# Fitting a nanobody loop to the strand of a DUF2007 protein

An exposed β-strand poses a double chemical problem: its backbone needs hydrogen-bond partners, while the nonpolar side chains around it need cover. On this target, a DUF2007 domain-containing protein from a Chitinophagaceae bacterium, the strand also has charged helical residues and polar loops for neighbors. All structures and binding effects described here were computed, and only experiments could confirm them.

Target sequence: MDTHHSGETAEVAGIFNDTVEAGVAQNKLAEAGIESFVHDENVLGMNPLGGVKLKVFSKDLALAKKILQEEK

Starting nanobody: QVQLQESGGGLVMTGGSLRLSCAVSGRTVSDLTVAWFRQAPGKEREFVSGMLAGSGSTYSADSVKDRFTISRDKTKNTVYLQMNSLKPEDTAVYYCAATDLFLSFGYTSEENFQYWGQGTQVTVSS

Modelled complex:
């Protein structure tokens, strides 16, 4: 569906061991106002060693990476 | 701009040792996940050994885990690969690669490594 972010690309901000970890990280980004998307390539069989990717729009990538590196 | 420069490759006899260096500039080495990959002629590039950002936890391919050790020196902003008990099948161009993506585990795909060195040749003779 078309959004106000039409034309932007989603970029990988982090790669997680499973969808639970990715979901926790996604909540962390949401607390900072960052929209994110979870892609589990293992479920699709496309990249079984690739983990669960958490993507954000390119405009948020730098901040998202910083937030994800923070320890809590 | 992050830049990586490998060094330390060369010719070595079977059973010998080499230490590869990956000098990092443009970013503090502990802020990056750094991994070594290698590519033999006519083969796909494969993961060798890596070190996670922050914690410095290390992980290695099964074929080298008892022979190769990855380490880093924050003072020199450099990552090392100590290669012992070298075999002819270890002959390859070795690449240092890095990513600032968050990785919660020992990621082994070359996909999403954004920074790459030029490579250094390791040749192991019989």
């Amino acid at each position: 569906m078309d959004t106000h972010h039409s034309g932007e690309t989603a970029e990988v901000a982090g790669i997680f061991n499973d969808t639970v970890e990715a979901g926790v990280a996604q909540n962390k980004l949401a607390e900072a106002g960052i929209e994110s998307f979870v892609h589990d390539e293992n479920v699709l069989g496309m990249n079984p060693l690739g983990g669960v990717k958490l993507k954000v729009f390119s405009k948020d990538l730098a901040l998202a990476k910083k937030i994800l590196q923070e320890e809590k | 701009q992050v830049q990586l420069q490998e060094s330390g490759g060369g010719l070595v006899m079977t059973g010998g040792s080499l230490r590869l260096s990956c000098a990092v500039s443009g970013r503090t080495v502990s802020d990056l996940t750094v991994a070594w990959f290698r590519q033999a002629p006519g083969k796909e590039r494969e993961f060798v050994s890596g070190m996670l950002a922050g914690s410095g936890s290390t992980y290695s391919a099964d074929s080298v885990k008892d022979r190769f050790t990855i380490s880093r020196d924050k003072t020199k902003n450099t990552v090392y690969l100590q290669m012992n008990s070298l075999k002819p099948e270890d002959t390859a161009v070795y690449y240092c690669a890095a990513t600032d993506l968050f990785l919660s585990f020992g990621y082994t795909s070359e996909e999403n490594f954004q920074y790459w060195g030029q490579g250094t040749q390791v040749t192991v003779s019989s």

Residues are numbered sequentially along each chain, without an antibody numbering scheme. The starting nanobody laid its CDR3 loop along the target strand from Val12 to Phe16, with binder Phe102 and Ser104 pairing backbone to backbone with it. Each variant was built on, and compared with, the best design so far, called the baseline.

## 1. F102W

F102W made a poorer predicted binder. In the baseline, binder Phe102 hydrogen-bonded through its backbone to target Ala13 and Ile15, while its ring lay against strand residue Phe16 and helix residues Leu68 and Gln69. Tryptophan gave no reliable pose, perhaps because its larger ring did not fit between strand and helix.

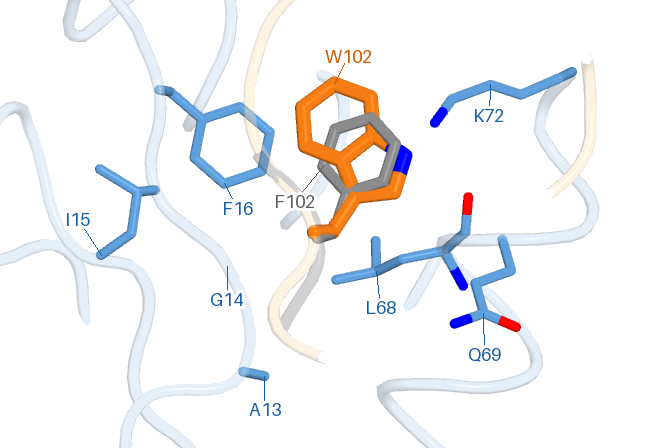
F102W near target Phe16, Leu68 and Gln69, with the old side chain in gray, the new one in orange and target residues in blue. The close-ups each come from a single predicted structure, whose polar contacts are dashed; the discussion ignores those that don't recur across predictions.

## 2. L101R

Predicted affinity fell with L101R. Binder Leu101 had rested on Val12 and Ala13 of the target strand, and the arginine variant could not be placed with confidence. A long, charged side chain probably suited this small nonpolar patch badly.

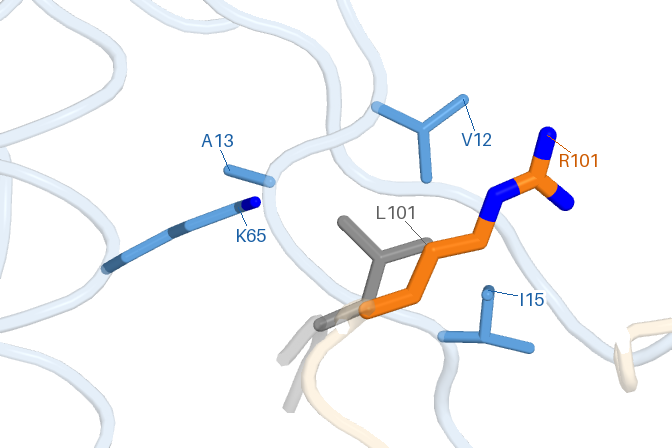
L101R beside target Val12, Ala13 and Ile15.

## 3. F102N

The F102N variant was also a poorer predicted binder, and its position on the target was uncertain. Asparagine could in principle keep the backbone hydrogen bonds, but its small polar amide was probably no substitute for a ring against target Phe16 and Leu68.

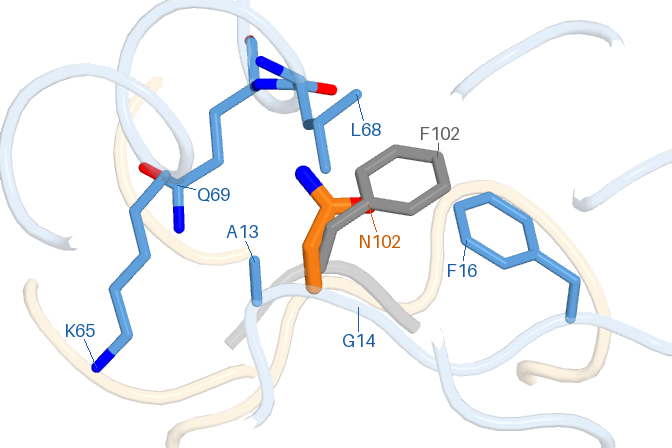
F102N with target Phe16, Leu68 and Gln69.

## 4. L103I + F105Y

Together, L103I + F105Y left predicted affinity about the same, and neither swap was kept. Binder Ile103 lay on target Ile15, as leucine had. Binder Tyr105 made a backbone hydrogen bond to target Asn17 but lost the packing that phenylalanine had on Ile15, Phe16, Asn17 and Gly51. Binder Ser104 also gained a hydrogen bond to the target's Ile15 backbone. Gains and losses may have cancelled.

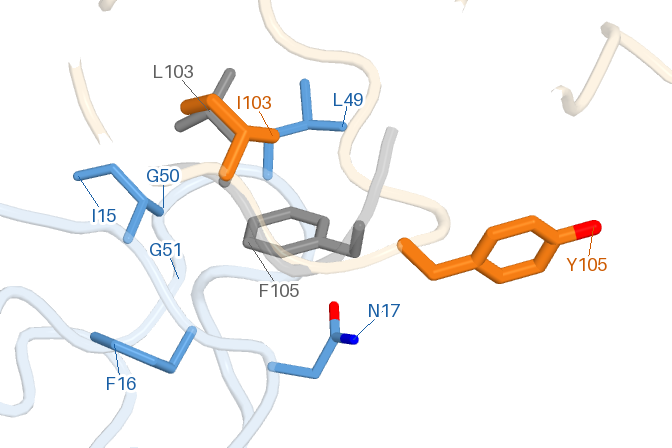
L103I + F105Y around target Ile15, Phe16, Asn17 and Gly51.

## 5. L101I

L101I gave a better predicted binder and became the baseline. The binder side chain's contacts shifted along the target strand, from Val12 and Ala13 to Gly14 and Ile15. Isoleucine branches at its β-carbon and favors an extended backbone, so it may have steadied the loop while keeping a nonpolar surface against the target.

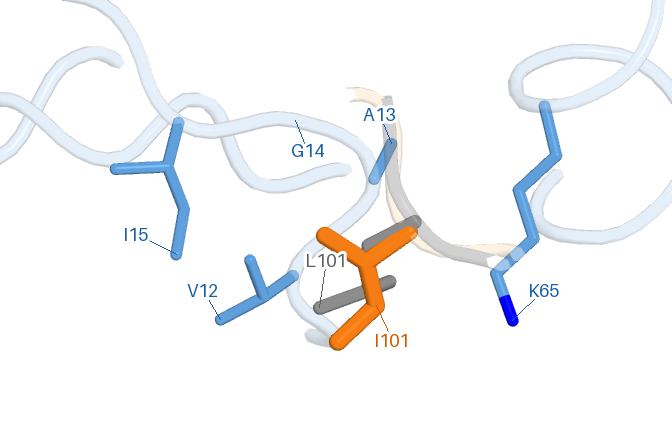
L101I along the target strand from Val12 to Ile15.

## 6. L103K

With L103K, predicted affinity fell sharply. Binder Leu103 had covered target Ile15, whereas lysine left the complex without a dependable pose. The likely cost was bringing a charge to a hydrophobic side chain that offered it no partner.

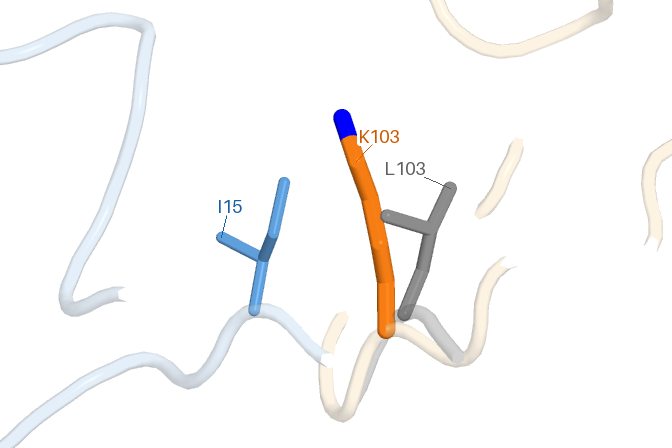
L103K next to target Ile15.

## 7. I101A

Trimming the side chain with I101A produced a poorer predicted binder. No convincing pose emerged, and a methyl group probably could not replace the packing of binder Ile101 on target Gly14 and Ile15. Taken with the arginine result, this suggested a need for moderate nonpolar bulk.

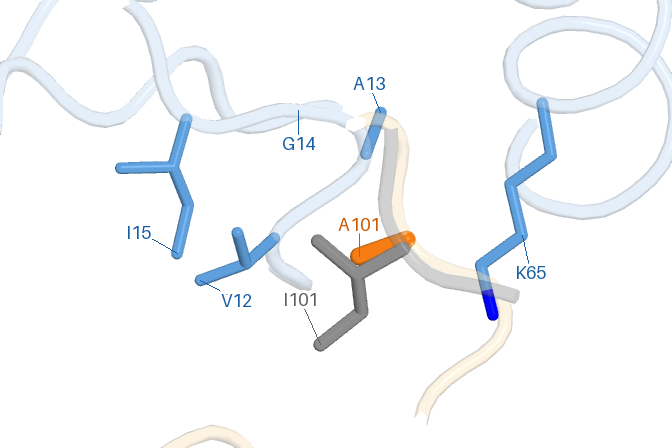
I101A opposite target Gly14 and Ile15.

## 8. D100T

D100T made little difference to predicted affinity and was not adopted. Binder Asp100 had packed against target Lys65 on the helix, formed a salt bridge with it and made a backbone hydrogen bond to Gln69. Threonine lost the Gln69 bond but still touched Lys65 and hydrogen-bonded to it. A small polar partner for the lysine seemed sufficient, even without a charge.

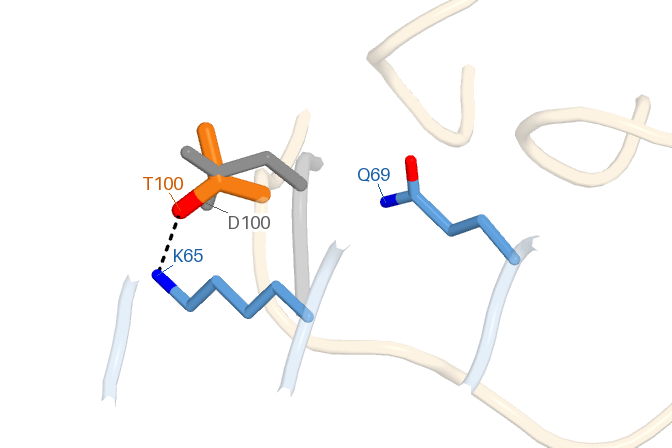
D100T facing target Lys65 and Gln69.

## 9. D31K + D100P

The pair D31K + D100P was a much poorer predicted binder, with no trustworthy pose. Binder Asp31, in CDR1, had only grazed target Gln69, while Asp100 had paired with Lys65. Proline removed that pairing and may have distorted CDR3, and the new lysine reversed a charge near the helix. The variant could not separate these effects.

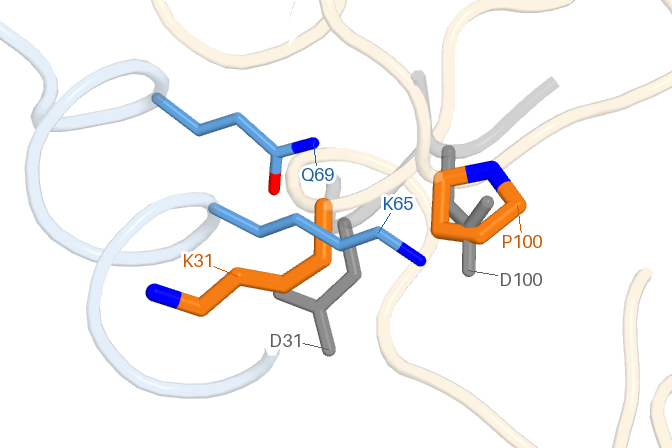
D31K + D100P near target Lys65 and Gln69.

## 10. D100L

Predicted affinity dropped steeply with D100L alone, and the binder could not be confidently positioned. Leucine is close to aspartate in shape but has no side-chain hydrogen-bond acceptor. It probably crowded target Lys65 without the polar partner that aspartate and threonine had each supplied.

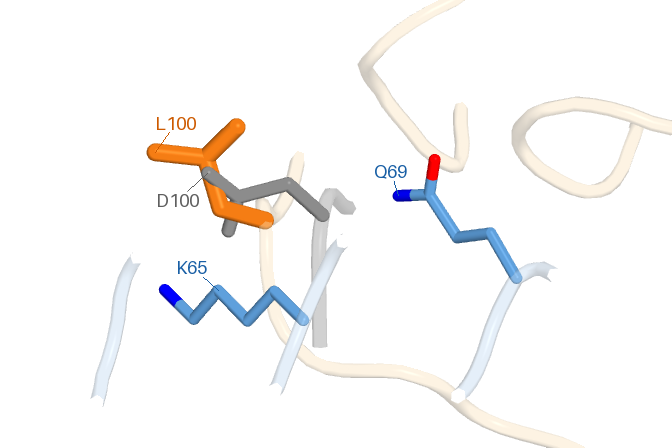
D100L beside target Lys65 and Gln69.

## 11. D100W

D100W likewise made a far poorer predicted binder, with an unresolved pose. A bulky indole replaced the carboxylate that had engaged target Lys65. Aromatic rings can stack against lysine, but this position appeared to favor a small side chain with an oxygen to offer.

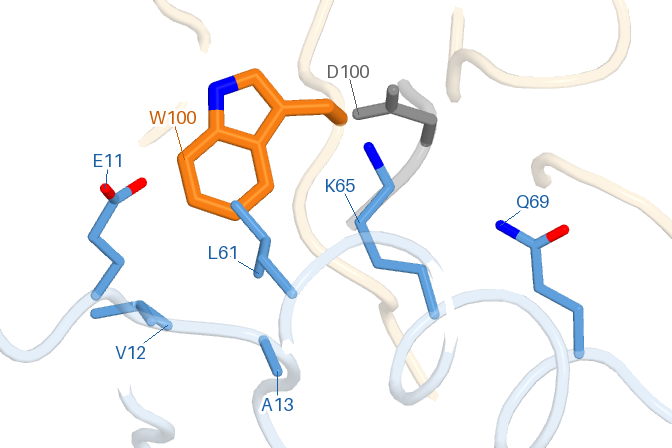
D100W among target Val12, Ala13, Leu61, Lys65 and Gln69.

## 12. Y107S

Predicted affinity held roughly steady with Y107S, so the baseline stood. Binder Tyr107 had leaned on target Ile15 and loop residue Gly50, whereas serine made no lasting contact. The ring apparently added little, perhaps because other binder residues also covered Ile15.

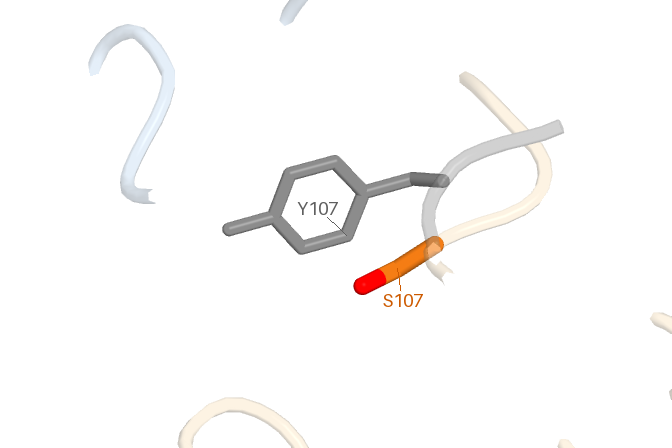
Y107S, with the old binder laid onto the new pose and no target residue close enough to be drawn.

## 13. E111T

E111T was neither a better nor a poorer predicted binder and was not kept. Binder Glu111, which had paired with target Lys53 in the starting design, hydrogen-bonded to loop residue Asn47 in this baseline. Threonine had no consistent partner. Water competes for exposed polar groups, which may explain why the loss mattered so little.

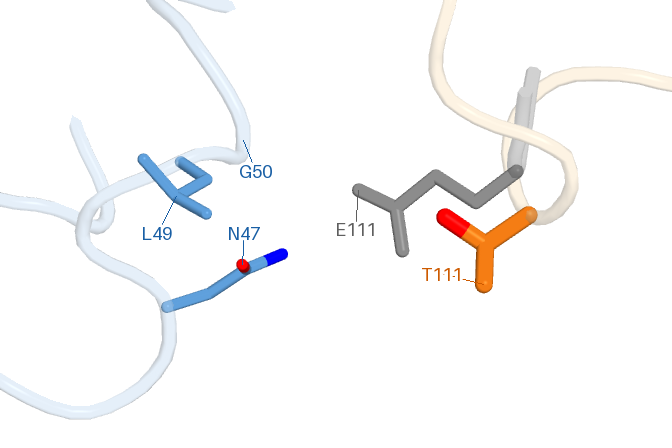
E111T near target Asn47, Leu49 and Gly50.

## 14. D31R + S109A

Predicted affinity rose greatly with D31R + S109A, and both swaps entered the baseline. Binder Arg31 only brushed target Gln69, as aspartate had. In CDR3, Ala109 made slighter contact with target loop residue Leu49 than serine had. These contacts did not explain the gain, and neither swap was tested alone to show its share.

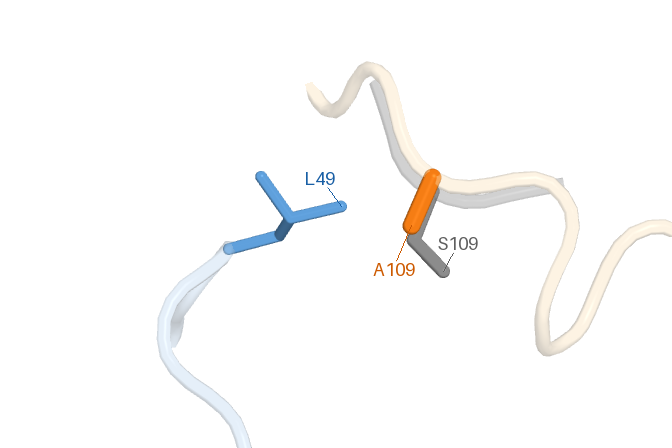
S109A beside target Leu49, with the old binder laid onto the new pose.

## 15. F102I + Y107M

Combining F102I + Y107M gave a much poorer predicted binder. Binder Ile102 still met target Phe16, Leu68 and Gln69 and kept the backbone bond to Ile15, but lost the one to Ala13. Met107 gave up tyrosine's contact with Ile15.

Elsewhere, binder Ile101 shifted from target Gly14 to Ala13, and Ser104 lost its contact with Phe16 and its bond to the Asn17 backbone. New links from binder Arg31 to target Gln69, and binder Arg72 to target Glu71, did not compensate. The strand pairing seemed to have loosened, though neither swap was isolated as the cause.

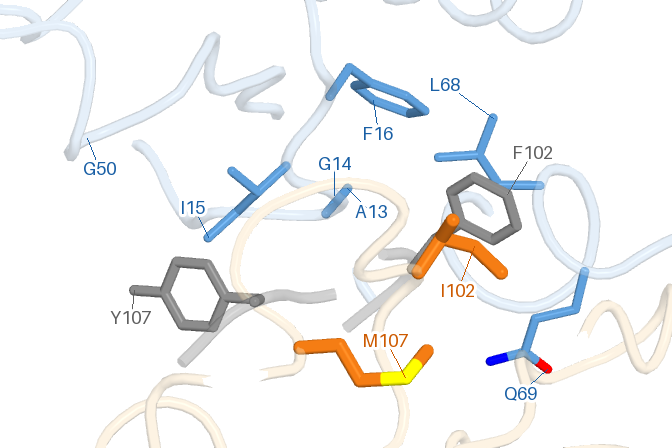
F102I + Y107M with target Ile15, Phe16, Gly50, Leu68 and Gln69.

## 16. F105L

F105L caused a large fall in predicted affinity. Binder Phe105 had spread across target Ile15, Phe16, Asn17 and Gly51, but leucine only skimmed Asn17. Binder Ser104 lost its bond to the Asn17 backbone and Glu111 its salt bridge with target Lys53, although Tyr107 gained a bond to the target's Gly50 backbone. Since tyrosine had been tolerated alongside L103I, an aromatic ring may matter here.

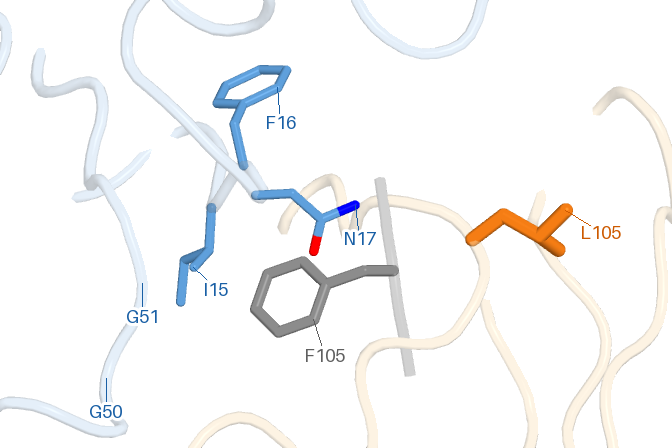
F105L amid target Ile15, Phe16, Asn17 and Gly51.

## 17. L103I

On its own, L103I was a better predicted binder and was carried forward. Both side chains lay against target Ile15, so the contacts did not account for the gain. β-branching may again have favored the loop's extended shape. The earlier neutral result had included F105Y and used a different baseline, either of which could have hidden a benefit.

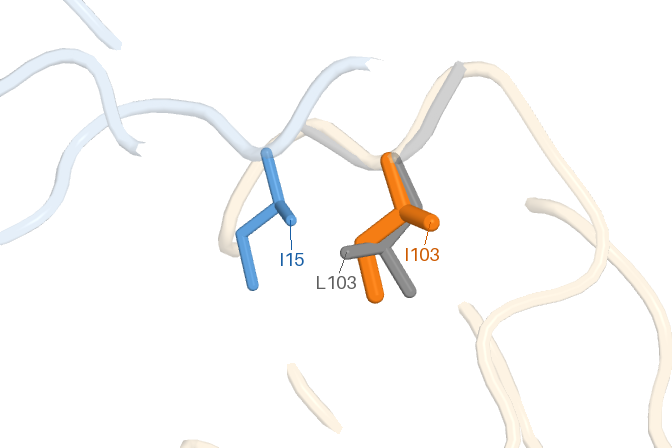
L103I against target Ile15.

## 18. F102N

Repeated on this baseline, F102N sharply lowered predicted affinity. Binder Asn102 kept the backbone bond to target Ile15, still touched Leu68 and added a hydrogen bond to the Leu68 backbone. However, it lost the Ala13 bond and the packing on Phe16 and Gln69. The new polar link apparently could not replace a ring spanning strand and helix.

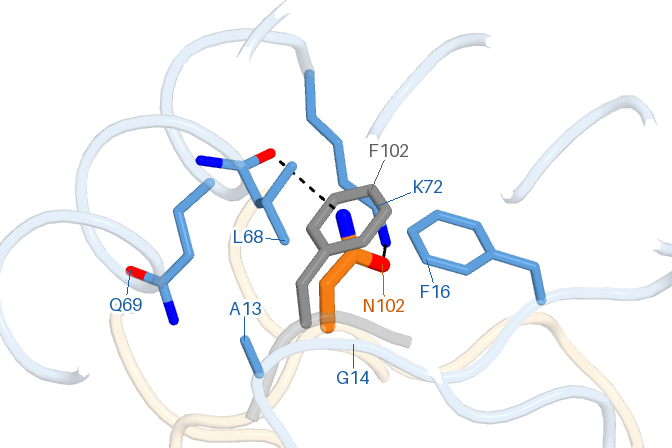
F102N between target Ala13, Phe16, Leu68 and Gln69.

## The final design

The best design came from variant 17 and carried D31R + L101I + L103I + S109A. It was a far better predicted binder than the starting nanobody, with a confidently modelled interface.

Final nanobody: QVQLQESGGGLVMTGGSLRLSCAVSGRTVSRLTVAWFRQAPGKEREFVSGMLAGSGSTYSADSVKDRFTISRDKTKNTVYLQMNSLKPEDTAVYYCAATDIFISFGYTAEENFQYWGQGTQVTVSS

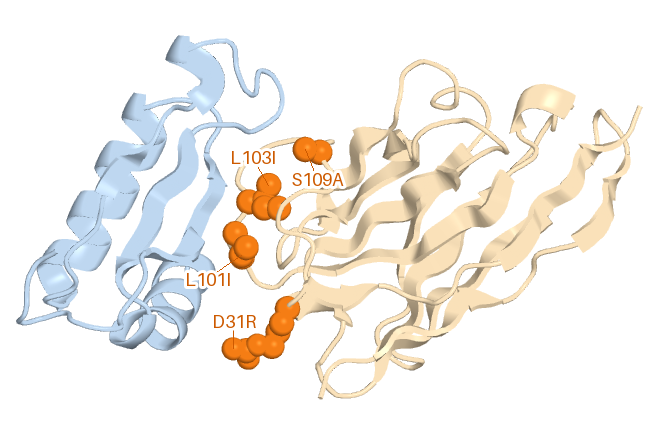
The whole final complex, with the target in pale blue, the binder in pale orange and side chains that differ from the start as orange spheres.

## What this target wants from a binder

The predictions favored an extended CDR3 whose residues 102 and 104 paired with the backbone of target Ala13 and Ile15. Binder Ser104, never varied, also hydrogen-bonded to target Asn17 and Glu21. Phenylalanine was the best residue tried at binder position 102, between target Phe16 and Leu68, and position 105 appeared to want an aromatic ring near Asn17 and Gly51. Isoleucine was preferred at 101 and 103, against the strand around Ile15, while position 100 suited a small polar partner for target Lys65, such as aspartate or threonine.

Binder Arg31 and Ala109 were favored as a pair, for reasons that remained unclear. Positions 107 and 111 each tolerated a small polar replacement. The predictions argued against positive charge at 101 or 103, alanine at 101, bulky nonpolar residues at 100, tryptophan or asparagine at 102, and leucine at 105.